# Side-chain requirements of a nanobody designed against a bacterial LysM protein

The target was a LysM domain-containing protein from Gammaproteobacteria. The site addressed by the binder, a nanobody (VHH), lay in the N-terminal half of the target sequence and combined helical residues with neighbouring loops.

Target sequence: MQNSNTSQQKISHIVKSGDTLWDIARKYKISTKQLAKWNGMAPGDMLHPGKTLVVWQESGVTSGVTKKLTYTVRNGDSLSLIASKFNVKVSDIGKWNSLNTKRYLQPGQKLKLYVDVTRLNASS

Starting nanobody: QVQLVESGGGLVRTGGSLRLSCAASGSDDEIYHTKWYRQAPGLQREWIATILWNNSTDYASSVEGRFTGSRENEETVYLYLNNLEPEDTAVYYCEVGAEDEDHRYWGQGTQVTVSS

The two are predicted to dock like this:
Amino acid sequence: MQNSNTSQQKISHIVKSGDTLWDIARKYKISTKQLAKWNGMAPGDMLHPGKTLVVWQESGVTSGVTKKLTYTVRNGDSLSLIASKFNVKVSDIGKWNSLNTKRYLQPGQKLKLYVDVTRLNASS
Amino acid sequence: QVQLVESGGGLVRTGGSLRLSCAASGSDDEIYHTKWYRQAPGLQREWIATILWNNSTDYASSVEGRFTGSRENEETVYLYLNNLEPEDTAVYYCEVGAEDEDHRYWGQGTQVTVSS
Repeated sequence: MQNSNTSQQKISHIVKSGDTLWDIARKYKISTKQLAKWNGMAPGDMLHPGKTLVVWQESGVTSGVTKKLTYTVRNGDSLSLIASKFNVKVSDIGKWNSLNTKRYLQPGQKLKLYVDVTRLNASS
Repeated sequence: QVQLVESGGGLVRTGGSLRLSCAASGSDDEIYHTKWYRQAPGLQREWIATILWNNSTDYASSVEGRFTGSRENEETVYLYLNNLEPEDTAVYYCEVGAEDEDHRYWGQGTQVTVSS
């Protein structure tokens, strides 16, 4: 039995001329193989313009328990590593902290994070 | 990091043929697609062909039947341009997507000029 705090949204994507499964998978940050599987296709199948593809994306947890955290940047941290650690988006960290996209964070820098604490515990 | 070089452009007469190549190097990941685009002066870049890693192909209607793409090997894709018309005059670009990378890679372009 899986803990299902995370729900998925069905997105219908209409294929444009020249699109490949790779293009659409990259847009939605999923693998080409997963996109193909959801749509009954092989990863090497050519797409036809006008075809509708199903994309499943996580929309967040239904509990909605969000807590503000102040995270202190450690040596070797990046926005993507921190986002993965707390299950948030890099773009959201930027918005919450008024950051321009930077390649490196400074150790000791403090970041505001709004974390859904139920998603941190979902694997149990 | 992927490096792309297009080549094979030139000046040809109407009805002539050219073979363009797109050579990709420096990627640790398998290439998923190579696409060809062209851009004539003052116009937007136009998609014209897609070649997948398994050699499946698709073409824009404006070039279907006249242009043929094929993968030579893991690094190189050719685009054969046949029955060229003055309207095919453009800079031709290739674009590469590698399986585990977020970036599209573009070449510098190769000029094709078709004279009357």

Residues were numbered sequentially along each chain, without an antibody numbering scheme. On the target, the helical part of the site included Trp22, Asp23, Arg26 and Thr32, one loop supplied Ser17, Gly18 and Thr20, and another stretch of loop ran from Pro43 to Pro49. The starting nanobody placed CDR1 against target Thr20, Trp22 and Asp23, CDR2 against Gly44 and Met46, and CDR3 around Trp22, Asp23 and Arg26.

Each variant was made from the best design so far, termed the parent. Structures and outcomes were computed rather than measured, with each variant judged by how a model rated its predicted interface.

## 1. L52Y + E99D

Predicted affinity fell sharply with L52Y + E99D, and the starting design remained the parent. Binder Leu52 had nestled among target Thr20, Gly44 and Met46, whereas binder Glu99 only grazed the target. The variant could not be placed reliably. Crowding by the larger tyrosine was a plausible cause, although the two mutations were not separated.

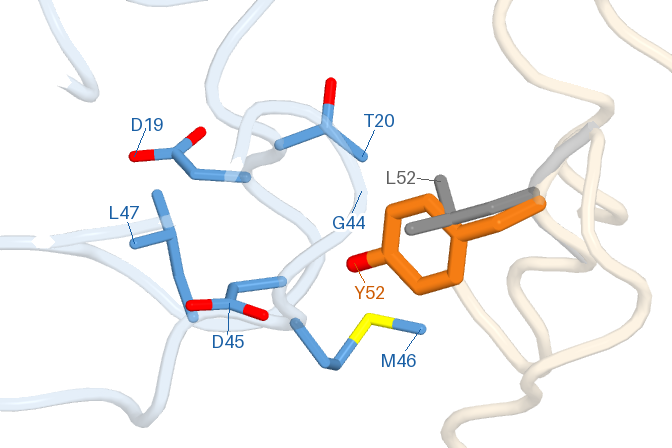
L52Y laid onto the parent's pose, with the old side chain in gray, the new one in orange and target residues, including Thr20, Gly44 and Met46, in blue. Here and below, any dashes link polar atoms that lie close in one sampled model; the text follows the consensus of the predictions, so the two can differ.

## 2. Y32E + L52F

Y32E + L52F caused a large fall in predicted affinity and was discarded. Binder Tyr32 had rested against target Trp22 and Thr32 and hydrogen-bonded to the Pro43 backbone. No dependable pose emerged. Glutamate probably could not replace the ring's packing, and phenylalanine may have fitted poorly in the space occupied by binder Leu52.

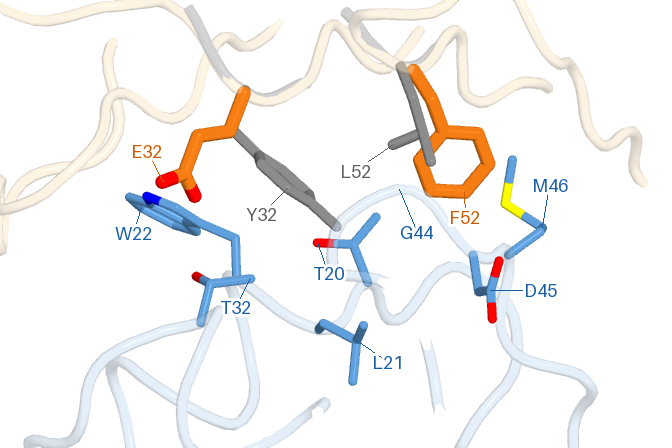
Y32E + L52F laid onto the parent's pose, near target Thr20, Trp22, Thr32 and Met46.

## 3. R104E

With R104E, predicted affinity rose, and this variant became the parent. Binder Arg104 had contacted target Trp22 and formed a salt bridge with Asp23, but also lay near the target's positively charged Arg26. Glutamate kept the tryptophan contact while losing both the salt bridge and the like-charge pairing. Relief of that repulsion apparently outweighed the lost bridge.

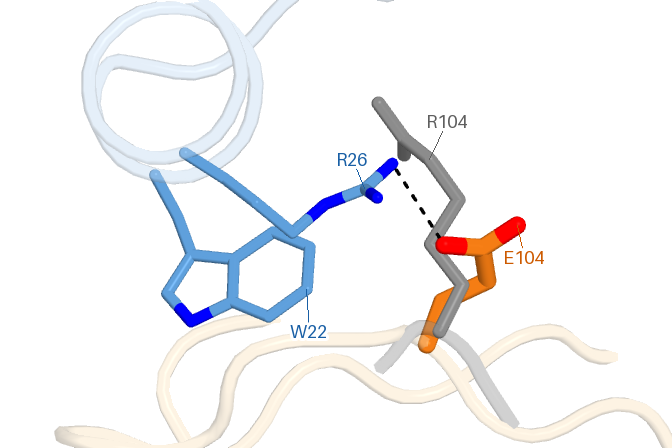
R104E beside target Trp22 and Arg26, with the old binder laid onto the new pose.

## 4. Y32D + T50Y

The combination Y32D + T50Y lowered predicted affinity steeply and was not kept. In the parent, binder Tyr32 linked target Trp22, Thr32 and Pro43, and binder Thr50 lay against target Met46. The variant's placement was uncertain. A short, charged aspartate seemed unlikely to span the tyrosine's contacts, though added bulk at position 50 could have contributed.

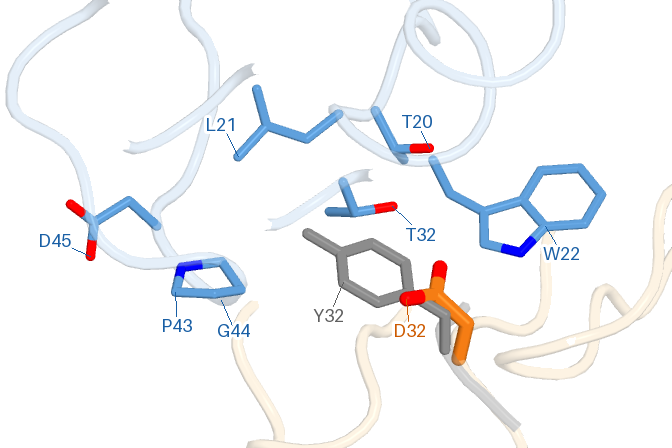
Y32D among target residues including Trp22, Thr32 and Pro43.

## 5. K35R + D58K

Predicted affinity dropped far below the parent's with K35R + D58K, so neither mutation was retained. Binder Lys35 had made a hydrogen bond to the target's Gly18 backbone and a salt bridge to its Asp23, while binder Asp58 touched target Met46. No reliable complex was obtained. Arginine preserved the charge, so its broader shape, or the charge reversal at position 58, may have been responsible.

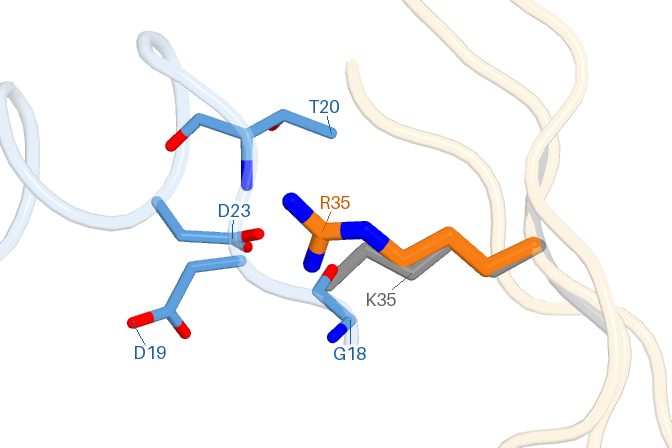
K35R laid onto the parent's pose, facing target Gly18, Asp19, Thr20 and Asp23.

## 6. K35H + E104L

K35H + E104L brought a steep fall in predicted affinity, leaving the parent unchanged. The mutations replaced the lysine that had joined target Gly18 and Asp23 and the glutamate beside target Trp22, and the pose became uncertain. Histidine, being shorter than lysine and mostly uncharged at neutral pH, would probably not have sustained the salt bridge.

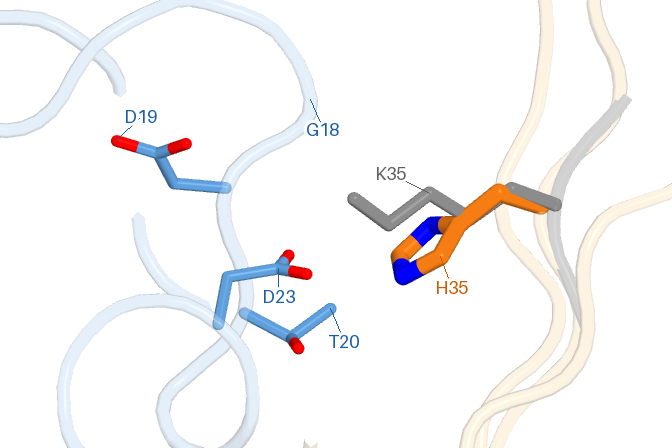
K35H superposed on the parent's pose, near target Gly18, Thr20 and Asp23.

## 7. Y32K + G97Q

For Y32K + G97Q, predicted affinity fell heavily, and the variant was dropped. Binder Tyr32 had packed against target Trp22, which binder Gly97 only brushed. The model found no convincing arrangement for the variant. Loss of the aromatic ring and insertion of a side chain where glycine had none were both possible causes.

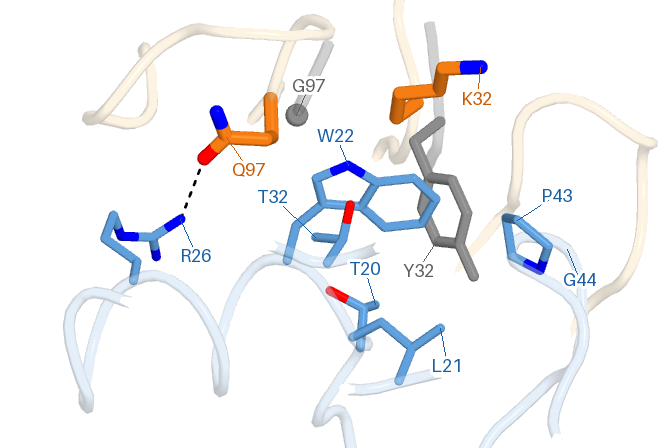
Y32K + G97Q with target residues including Trp22, Arg26, Thr32 and Pro43.

## 8. Y32K + D102M

Predicted affinity fell with Y32K + D102M, and the parent stood. Binder Lys32 still reached target Trp22 but lost the tyrosine's contact with Thr32 and its hydrogen bond to Pro43. Binder position 102 stayed peripheral. The milder loss than in variant 7 suggested that G97Q had added harm there, or that D102M partly compensated here.

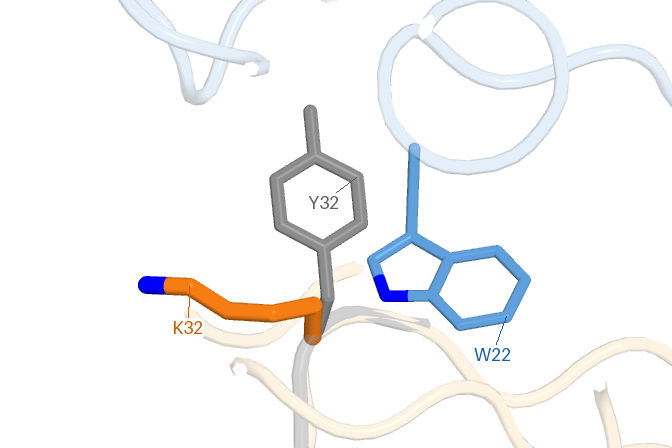
Y32K against target Trp22, with the old binder laid onto the new pose.

## 9. S56Y + H103T

S56Y + H103T reduced predicted affinity greatly and was set aside. Before and after mutation, binder position 56 made only glancing contact with target Gly44 and Met46, as did binder position 103 with target Trp22. The contacts did not explain the loss.

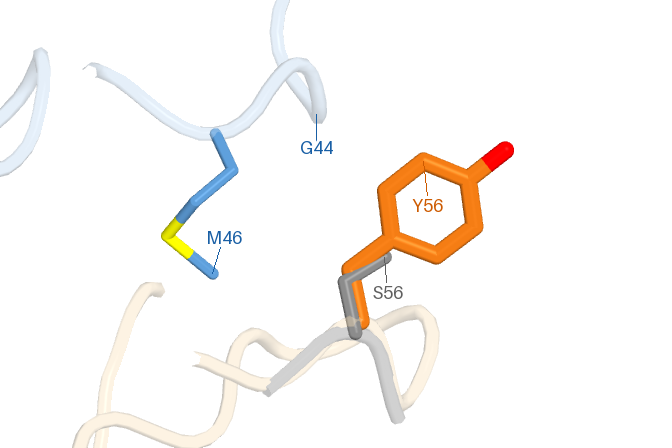
S56Y near target Gly44 and Met46.

## 10. W53F + D102E

W53F + D102E raised predicted affinity, and both mutations joined R104E in the parent. Binder Phe53 covered target Pro43 and Gly44 as the tryptophan had, so the smaller ring appeared sufficient. Binder Asp102 had skimmed target Arg26, and the longer glutamate also came close to target Trp22 and Lys29. Better reach towards these basic residues may have helped, but neither mutation could be credited alone.

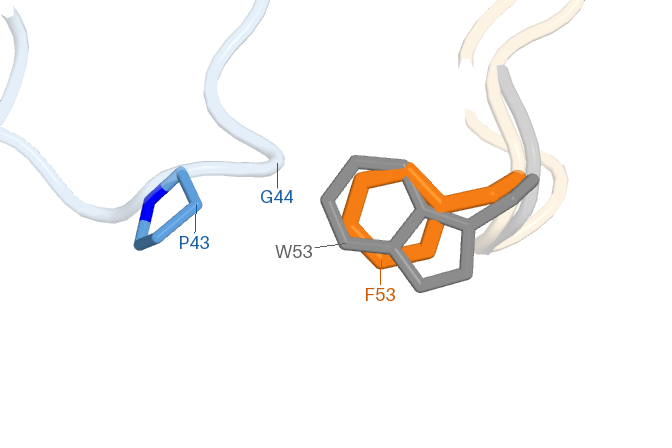
W53F over target Pro43 and Gly44, with the old binder laid onto the new pose.

## 11. L52R

The single mutation L52R made predicted affinity fall sharply and was rejected. Binder Leu52 had sat against target Thr20 and Met46, and with arginine the nanobody had no well-defined placement. Together with the tyrosine and phenylalanine variants, this suggested a snug, largely nonpolar space that suited leucine better than larger side chains.

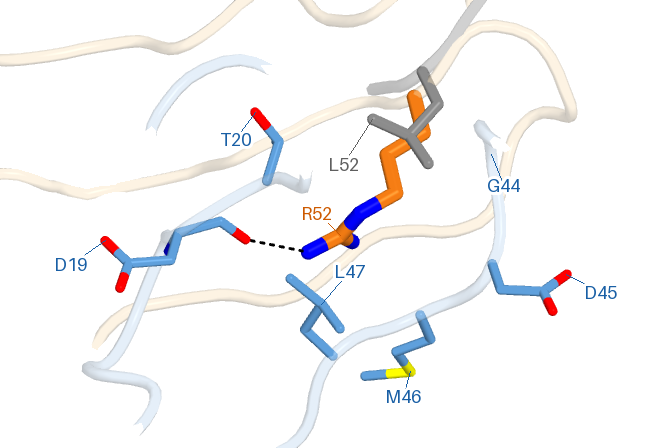
L52R among target residues including Thr20, Gly44 and Met46.

## 12. D58L + A98L

A rise in predicted affinity followed D58L + A98L, which became the new parent. Binder Leu58 kept the aspartate's contact with target Met46 and extended to His48, plausibly giving the methionine a more suitable, nonpolar neighbour. Binder Leu98 preserved the alanine's backbone hydrogen bond to target Trp22, and the backbone of binder Glu99 gained one to target Arg26. The gain could have come from either mutation or both.

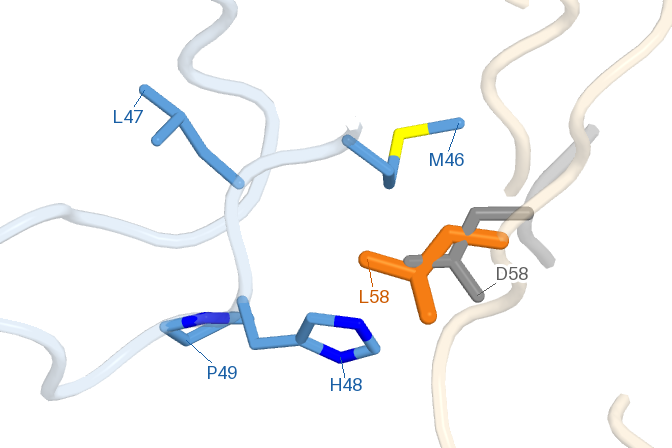
D58L alongside target Met46, Leu47, His48 and Pro49.

## 13. Y32Q + F53Q

With Y32Q + F53Q, predicted affinity fell by a wide margin, and the parent was kept. Binder Gln32 still met target Trp22 but no longer Thr32 or Pro43, and binder Gln53 made no stable contact where phenylalanine had covered target Pro43 and Gly44. Flexible amides appeared to be poor substitutes for the pair of rings around this proline.

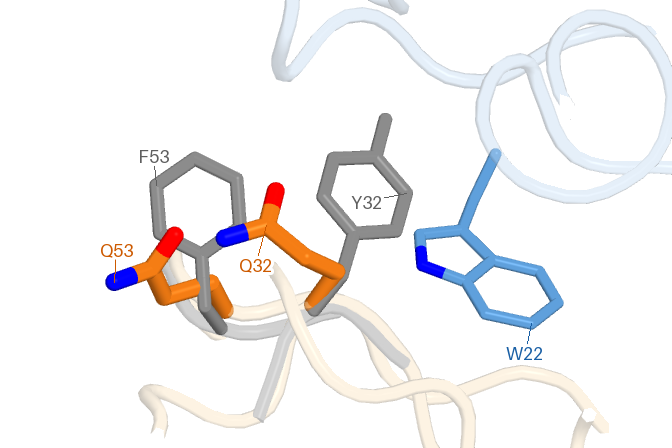
Y32Q + F53Q with target Trp22, the old binder laid onto the new pose.

## 14. T50Y + E104L

T50Y + E104L lowered predicted affinity and was not carried forward. Binder Tyr50 exchanged the threonine's contact with target Met46 for contacts with Gly18 and Thr20 and a hydrogen bond to the Leu47 backbone. Binder Leu104 stayed against target Trp22, while binder Leu52, Ser56 and Glu102 gained packing with target Gly44, Met46 and Arg26, respectively. These additions did not account for the fall, which might have reflected strain from the tyrosine or the lost negative charge at position 104.

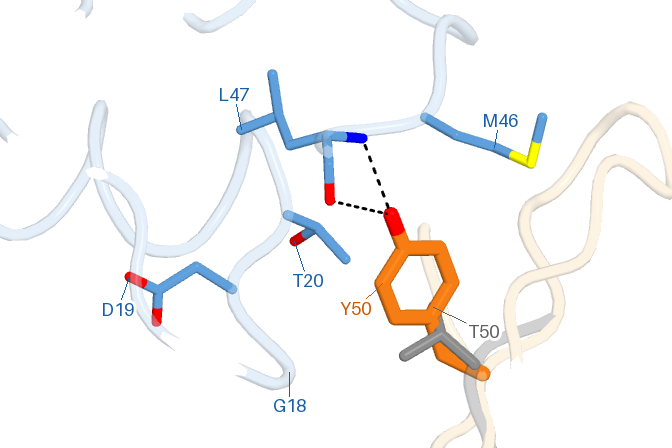
T50Y near target Gly18, Thr20, Met46 and Leu47, with the old binder laid onto the new pose.

## 15. L58Y + L98D

Predicted affinity fell steeply for L58Y + L98D, which was discarded. Binder Tyr58 kept target Met46 but lost His48, and binder Asp98 retained the backbone bond to target Trp22. The pose shifted: binder Thr50 and Leu52 left target Met46, and binder Glu99 lost its bond to target Arg26. New contacts, from binder Leu52 to target Gly44 and from binder Glu101 to target Trp22 and Thr32, apparently did not compensate.

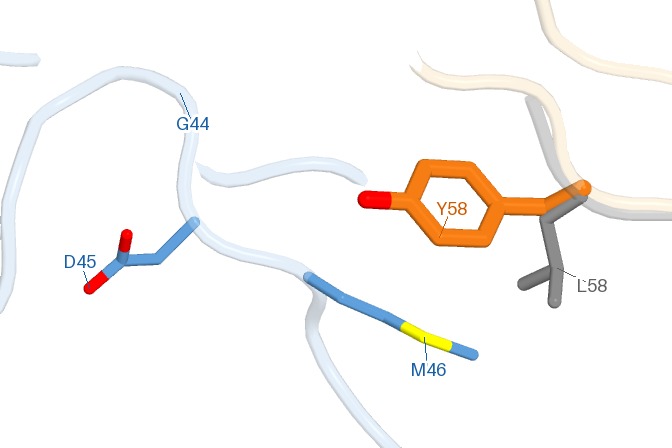
L58Y near target Gly44, Asp45 and Met46, with the old binder laid onto the new pose.

## 16. Y32F + L58F

Y32F + L58F led to a large fall in predicted affinity, and the parent was retained. Binder Phe32 preserved the tyrosine's packing but, lacking the hydroxyl, lost the hydrogen bond to target Pro43. Binder Phe58 touched target Met46 but not His48. As in variant 15, binder Thr50 and Leu52 left target Met46, the leucine meeting Gly44 instead. This recurrence suggested that a ring at position 58 disturbed CDR2 packing, although the missing hydroxyl may also have mattered.

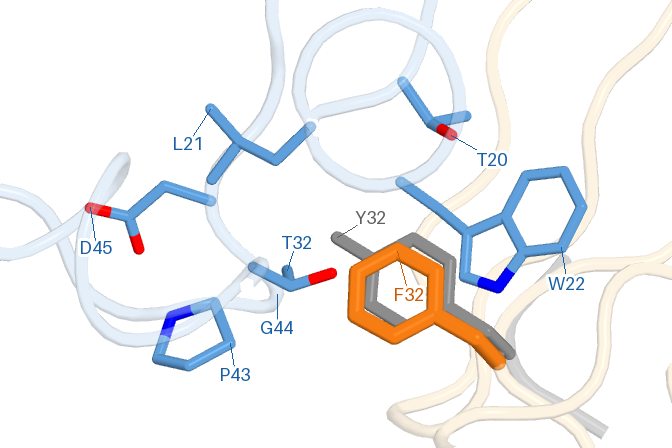
Y32F among target residues including Trp22, Thr32 and Pro43.

## The final design and the target's preferences

The best design was variant 12, which carried W53F + D58L + A98L + D102E + R104E. Its interface was modelled with confidence, and its predicted affinity was far above that of the starting nanobody.

Final nanobody: QVQLVESGGGLVRTGGSLRLSCAASGSDDEIYHTKWYRQAPGLQREWIATILFNNSTLYASSVEGRFTGSRENEETVYLYLNNLEPEDTAVYYCEVGLEDEEHEYWGQGTQVTVSS

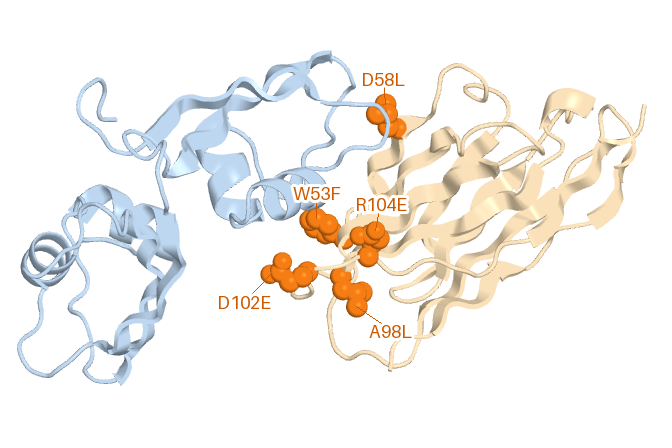
The whole final complex, with the target in pale blue, the binder in pale orange and side chains that differ from the start as orange spheres.

In CDR1, the predictions favoured a tyrosine at binder position 32, able both to pack against target Trp22 and to hydrogen-bond to the Pro43 backbone, and a lysine at 35 to link target Gly18 and Asp23. Every variant altered at either position lost predicted affinity, though each also carried a second mutation. Binder His33, Trp47 and Asn54 made contacts too, but were never varied.

Around target Met46, the favoured binder residues were modest in size and uncharged: threonine at 50 and leucines at 52 and 58, with phenylalanine at 53 over the target's Pro43 and Gly44. CDR3 held target Trp22 and Arg26 through backbone hydrogen bonds from positions 98, 99 and 101, and glutamate was preferred to arginine at binder position 104.

The predictions argued most directly against arginine at binder positions 52 and 104. The paired mutations also counselled against aromatic rings at 50, 52 or 58, and against removing the ring at 53, the lysine at 35, or either the ring or the hydroxyl at 32.